The target was a DUF3368 domain-containing protein from Oscillatoriophycideae, possibly a single domain of it.

Target sequence: MIIVSNTTPLSQLAKVGQLNLLQKLFGKIIIPQEVYNEVTTGNHRAAAVVPTAQWIEVFTIQSPAQLLQLQIQFKLDLGEAATIILAEELKANRVLIDEKLGRKLDFY

Starting nanobody sequence, numbered sequentially like the target: EVQLVESGGGLVQPGRSLTLSCAASGFTFSRATLGWYRQAPGKQRELVAAIFITGTYYADSVKGRFTISRDNAKNSIYLQMNSLRPEDTALYYCAAASSSTRAGYWGQGTQVTVSS

In silico complex, binder last:
């Protein structure tokens, strides 16, 4: 079961002290390097926990050609574009994203 | 107000070099994704090179000949184009995606013509 996550679900759950809920539900979560960089340059609870969480794996996308195009076309930040690309590359069963990003992808 | 201003295009002979420049303003440059697209007559616009905070990308047709670079102090990116071929003839656009504004921007383009 392959679960790929954007930054927002990680930061929201960490803010309320429930990041471990993702481990309980899914066992393992995958994030792109761009999401990891976004989380770890923040100054909040996610930045303290994510680097030490062995159940969160960091992957590098293999097809970066689409990043800039997706960012422009769908008005995405780099982490969001990387999350979509990584989910497609891994054929993820689920993608954990916030509602605003989900609405943008409805036009895809 | 966001601006992307390209320069450096022109007419050159095959095998020669050009350097394109793109000066940017109106967004946080150091965290942006930037790149060069090109569009030849009758063809779709294609990504030539891009520079991300995490690395660079080059289209296969330009690998080893073109180099993208970034100068954060000048808010500029460059495209060094070596060993130019007639098939590199196109209108070259600077493009940017800003994470802070969550928007994409395009320059007006600079023409590169490689003629034997």
């Amino acid at each position: 079961m392959i679960i790929v996550s954007n930054t927002t679900p990680l930061s929201q759950l960490a803010k309320v002290g429930q990041l471990n809920l993702l481990q309980k539900l899914f066992g393992k979560i995958i994030i792109p390097q761009e999401v990891y960089n976004e989380v770890t340059t923040g100054n909040h609870r996610a930045a303290a926990v994510v680097p030490t969480a062995q159940w969160i794996e960091v992957f590098t996308i293999q097809s970066p050609a689409q990043l800039l195009q997706l960012q422009i076309q769908f008005k995405l930040d780099l982490g969001e574009a990387a999350t979509i690309i990584l989910a497609e590359e891994l054929k993820a069963n689920r993608v954990l994203i916030d509602e605003k990003l989900g609405r943008k992808l409805d036009f895809y | 107000e966001v601006q992307l201003v390209e320069s450096g295009g022109g007419l050159v002979q095959p095998g020669r070099s050009l350097t394109l420049s793109c000066a940017a303003s109106g967004f946080t440059f150091s965290r942006a994704t930037l790149g060069w697209y090109r569009q030849a007559p009758g063809k779709q616009r294609e990504l030539v090179a891009a520079i991300f905070i995490t690395g660079t990308y080059y289209a296969d047709s330009v690998k080893g000949r073109f180099t993208i670079s970034r100068d954060n102090a000048k808010n500029s990116i460059y495209l060094q184009m070596n060993s130019l071929r007639p098939e590199d003839t196109a209108l070259y656009y600077c493009a940017a995606a800003s994470s802070s504004t969550r928007a994409g921007y395009w320059g007006q383009g600079t023409q590169v013509t490689v003629s034997s």

All structures and effects on binding were computed from a model's assessment of the interface, and none was measured.

## Round 1: F52G/Y57W

With F52G/Y57W in CDR2, binding to the target was likely to be better. F52 had rested against target P64 and L67, whereas glycine only grazed P64; W57 kept the tyrosine's contact with target A65. The nanobody shifted, bringing its T33 onto target P64 and L67 at the cost of hydrogen bonds to target Q71 and E34. Removing the phenyl ring may have allowed a better fit, although the larger ring at 57 could also have helped. This variant became the parent sequence.

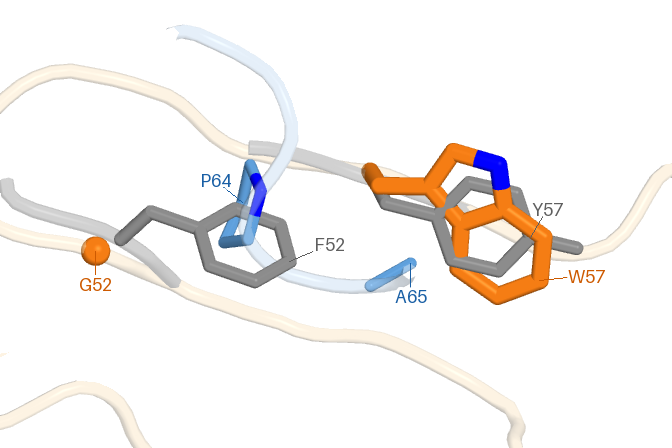
F52G/Y57W near target P64 and A65, with the old binder laid onto the new pose, old side chains in gray, new ones in orange and target residues in blue. Here and below, any dashes link polar atoms that lie close in one sampled model; only those that persist from model to model count as bonds in the text.

## Round 2: W57V/G104Y

Per the model, W57V/G104Y probably impaired recognition of the target severely. In the parent, W57 lay against target A65, and G104 in CDR3 skimmed target Q71. The variant could not be placed reliably, so lost aromatic surface at 57 and crowding at 104 were only possible explanations. The parent was kept.

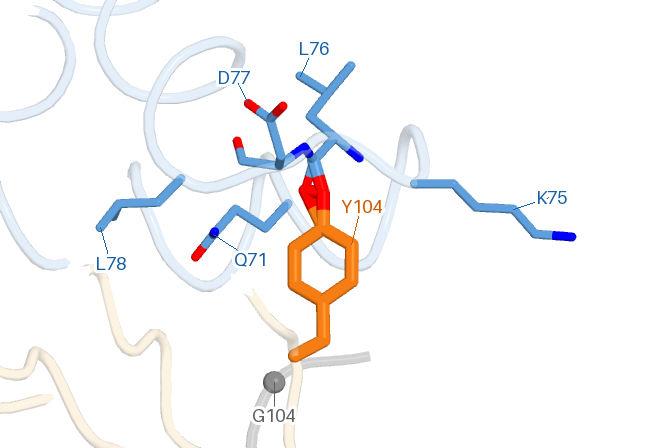
G104Y with target Q71, K75, L76, D77 and L78.

## Round 3: R31Y/L34F

Predicted affinity for the CDR1 variant R31Y/L34F went up. R31 had hydrogen-bonded to target N37; tyrosine gave up that bond but lay against both N37 and T41, suggesting that a flat ring suited this polar helix face. Binder position 34 remained marginal to target L68, while A97 gained contacts with target L68 and Q71. Either replacement could have been responsible, and both entered the parent sequence.

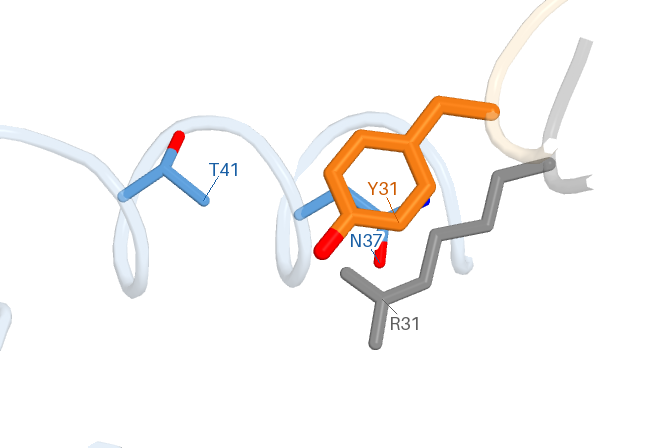
R31Y with target N37 and T41.

## Round 4: G52Y/T101R

With G52Y in CDR2 and T101R in CDR3, binding was likely to be poorer. Unlike glycine, Y52 hydrogen-bonded to target E34 and pressed against I61, P64, L67 and L78, while R101 made only glancing contacts. However, binder Y31 lost its packing with target N37, and binder T33 with target P64. The new ring may have displaced more useful interactions than it supplied. Neither replacement was retained.

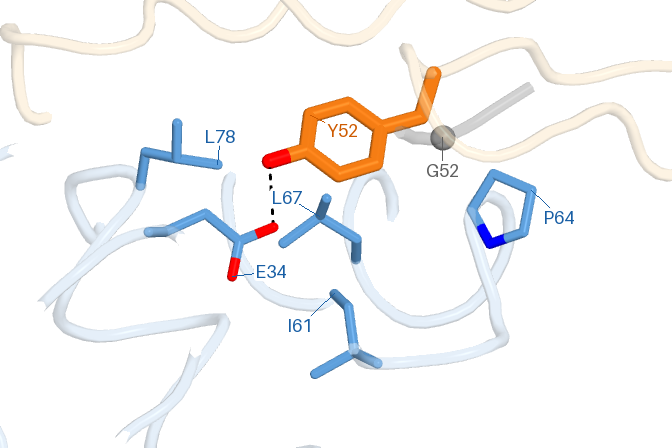
G52Y with target E34, I61, P64, L67 and L78.

## Round 5: A97V/S98T

The model indicated that A97V/S98T in CDR3 probably impaired recognition. Valine met target L68 and Q71 just as alanine had, but T98 lacked the backbone hydrogen bond that S98 made to target Q71. Both new side chains branch close to the backbone, which may have strained this stretch of the loop. The parent stayed unchanged.

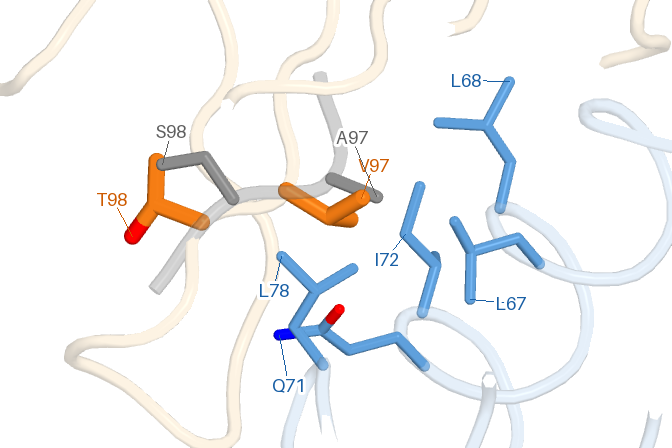
A97V/S98T with target L67, L68, Q71, I72 and L78.

## Round 6: T33I/G35K

Predicted affinity for the CDR1 variant T33I/G35K fell steeply. T33 had nestled against target P64, L67 and L68, with G35 at the edge of L68. No dependable pose emerged, but a long, charged lysine would plausibly fit badly beside this hydrophobic patch, and isoleucine may have added crowding. The pair was dropped.

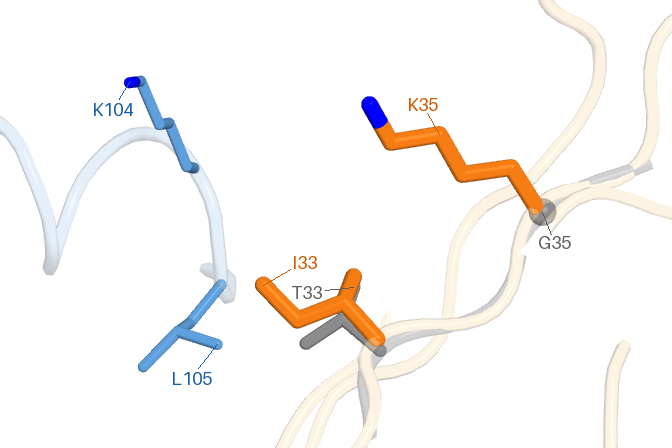
T33I/G35K with target K104 and L105, the old binder laid onto the new pose.

## Round 7: T56I/G104V

After T56I in CDR2 and G104V in CDR3, binding was expected to be poorer. Binder position 56 still only brushed target P64. V104 packed against target Q71 and I72, which glycine had scarcely reached, but binder A97 lost its packing on target L68 and Q71, as did framework Y37 on target I72. Valine seemed to compete with its neighbours for the same helix surface. The parent was retained.

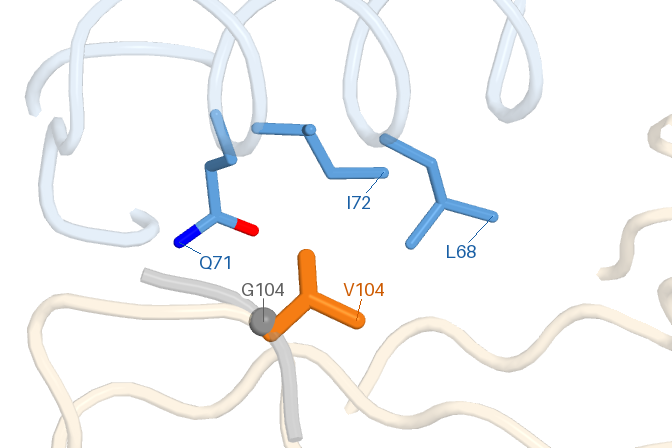
G104V with target L68, Q71 and I72.

## Round 8: S98M/S99W

Per the model, S98M/S99W in CDR3 probably enhanced recognition. M98 preserved the backbone hydrogen bond to target Q71. Where S99 had hardly reached the target, tryptophan spread across its N37, E38, T41 and L78. A broad indole ring can cover both a leucine and the carbon portions of polar side chains, making W99 the likelier contributor, though it was not tested alone. Both replacements joined the parent sequence.

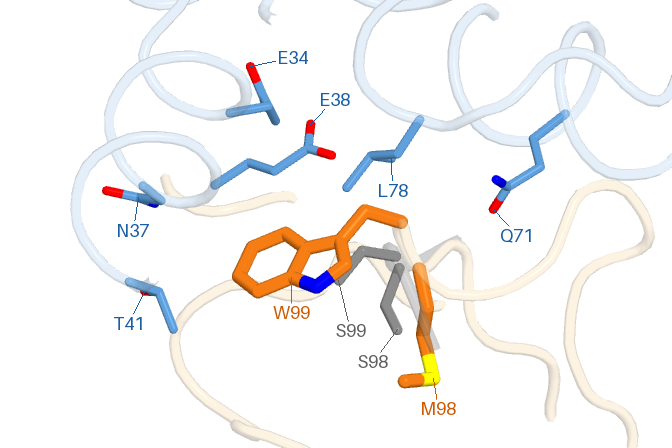
S98M/S99W with target E34, N37, E38, T41, Q71 and L78.

## Round 9: F34D/A50I

Predicted affinity for the F34D/A50I variant dropped sharply, and no trustworthy complex was obtained. F34 in CDR1 had little contact with the target, and this position usually faces the nanobody core, where aspartate could destabilize the fold. A50 in CDR2 had sat against target P64 and A65, perhaps leaving no room for isoleucine. The variant was set aside.

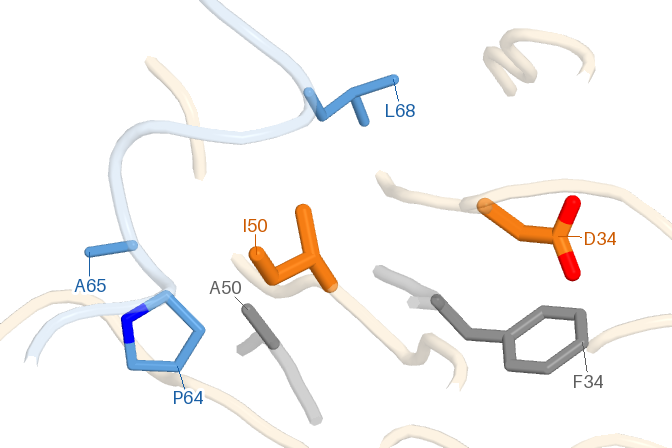
F34D/A50I with target P64, A65 and L68.

## Round 10: M98S/W99G

With M98S/W99G in CDR3, binding was likely to be poorer. Serine maintained the backbone hydrogen bond to target Q71, but glycine surrendered the tryptophan's packing on target N37, E38, T41 and L78. Binder Y31 picked up target T41, apparently too little to make up for the missing ring. The parent kept M98 and W99.

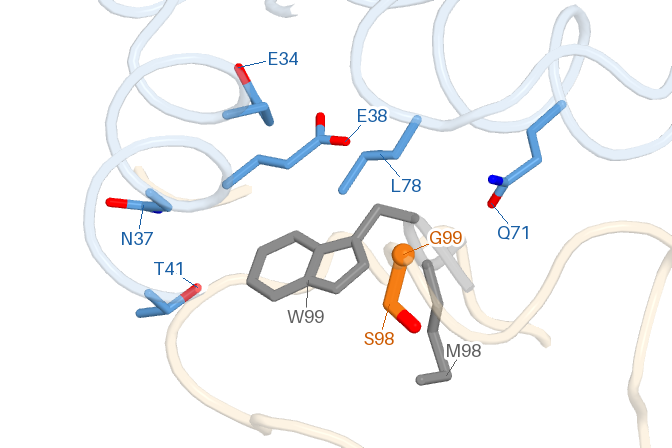
M98S/W99G with target E34, N37, E38, T41, Q71 and L78.

## Round 11: R102Y/A103I

According to the model, R102Y/A103I in CDR3 probably impaired recognition greatly. R102 had hovered near the target's K75 to D77 loop and E80. Tyrosine settled onto that loop, but I103 found no stable contact, and binder W99 lost target N37 and T41. Removing a positive charge near two acidic residues, or disturbing the shape of CDR3, may have outweighed the new packing. The parent stood.

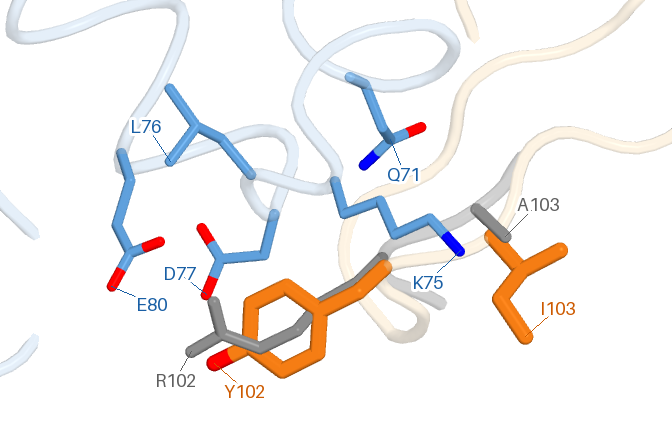
R102Y/A103I with target Q71, K75, L76, D77 and E80.

## Round 12: T56S/A95G

Predicted affinity for the T56S/A95G variant went down. Before and after, position 56 in CDR2 only skimmed target P64, and position 95 at the base of CDR3 remained peripheral to target I72. Apart from binder W99 losing target N37, the contacts explained little. Neither replacement was carried forward.

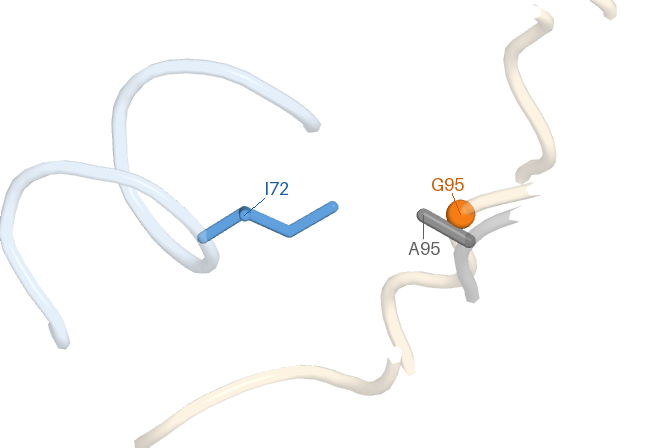
A95G with target I72.

## Round 13: W99S/T101D

With W99S/T101D in CDR3, binding was likely to be much poorer. Of the surface that tryptophan had covered, serine retained only a faint contact with target L78. D101 kept the backbone hydrogen bond to target Q71 but added negative charge in the vicinity of target D77. Lost packing and repulsion may both have mattered, and the parent was kept.

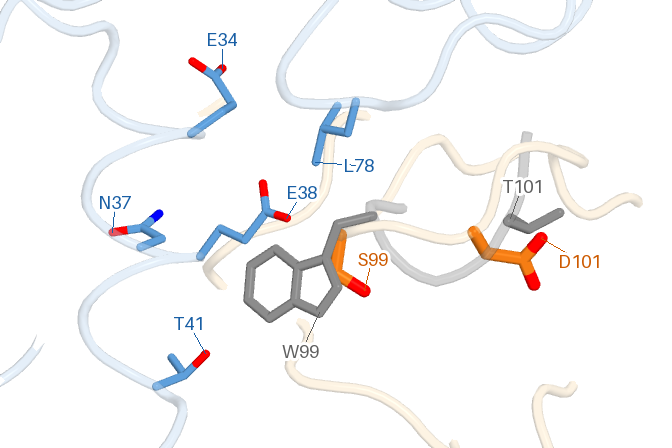
W99S/T101D with target E34, N37, E38, T41 and L78.

## Round 14: T101D/R102G

Per the model, T101D/R102G in CDR3 probably weakened recognition severely. The backbone hydrogen bond from binder position 101 to target Q71 disappeared, although new hydrogen bonds formed elsewhere, to target T41 and L78. Adding aspartate while removing arginine made the loop more negative beside target D77 and E80, a plausible electrostatic penalty. The pair was discarded.

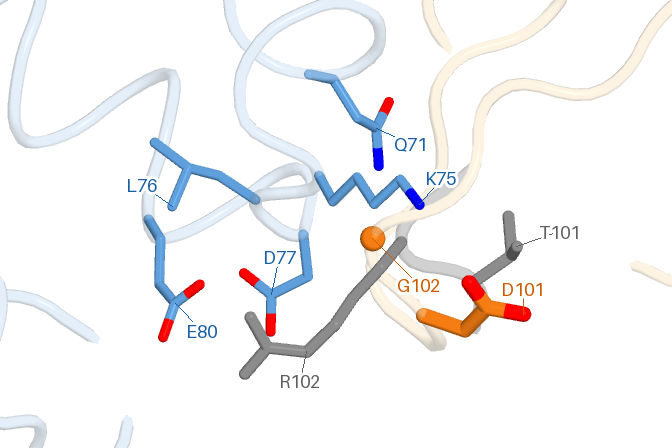
T101D/R102G with target Q71, K75, L76, D77 and E80.

## Round 15: G35I/W99Y

Predicted affinity for the G35I/W99Y variant fell far below the parent's, and its pose was too uncertain to interpret. Isoleucine may have overfilled the CDR1 space beside target L68, as lysine may have in round 6. In CDR3, tyrosine might also have covered target N37, E38, T41 and L78 less fully than tryptophan. The parent was unchanged.

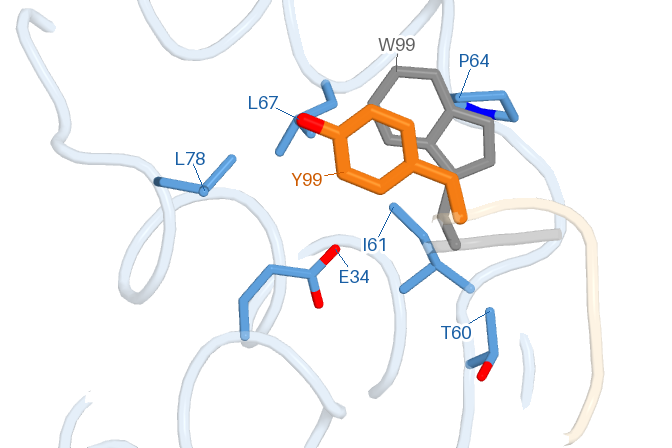
W99Y with target E34, T60, I61, P64, L67 and L78, the old binder laid onto the new pose.

## Round 16: I51F/G104E

With I51F in CDR2 and G104E in CDR3, binding was expected to be far poorer. I51 had lightly touched target P64, and G104 target Q71 and I72; the variant gave no credible pose for comparison. Tyrosine, valine and glutamate at binder position 104 had all appeared in lower-ranked variants, suggesting limited room, although each came with another replacement. The parent was retained.

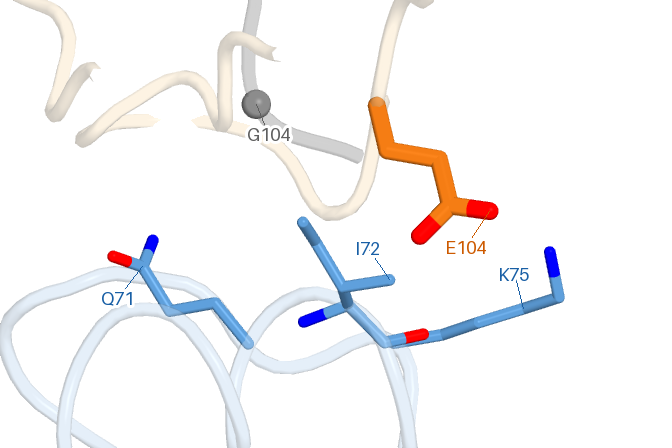
G104E with target Q71, I72 and K75.

## The resulting design

The best design was the round 8 variant, which carried R31Y/L34F/F52G/Y57W/S98M/S99W. It had a confidently modelled interface and was predicted to bind far better than the start.

Final sequence: EVQLVESGGGLVQPGRSLTLSCAASGFTFSYATFGWYRQAPGKQRELVAAIGITGTWYADSVKGRFTISRDNAKNSIYLQMNSLRPEDTALYYCAAAMWSTRAGYWGQGTQVTVSS

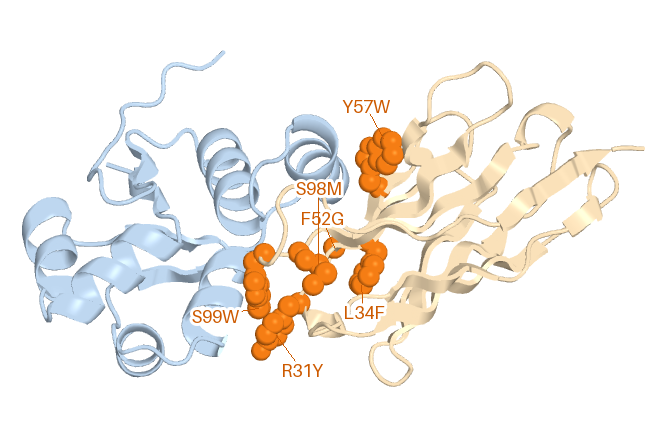
The whole final complex, with the target in pale blue, the binder in pale orange and side chains that differ from the start as orange spheres.

The predictions favored a binder that fitted closely along the target helix from P64 to I72. Compact T33, A50 and A97 lay against it, flanked by the larger Y37, L47, W57 and W106, while backbone hydrogen bonds from binder positions 98 and 101 held target Q71. On the target helix bearing N37, E38 and T41, the predictions favored broad aromatic side chains, supplied by Y31 and W99.

Because replacements came in pairs, preferences at single positions remained inferences. Within that limit, the predictions favored glycine at binder positions 35, 52 and 104, a hydrophobic residue at 34, and arginine at 102 near target D77 and E80. They argued against shrinking W99, placing aspartate at 101, or adding bulk that won contacts at one position by displacing those of its neighbours.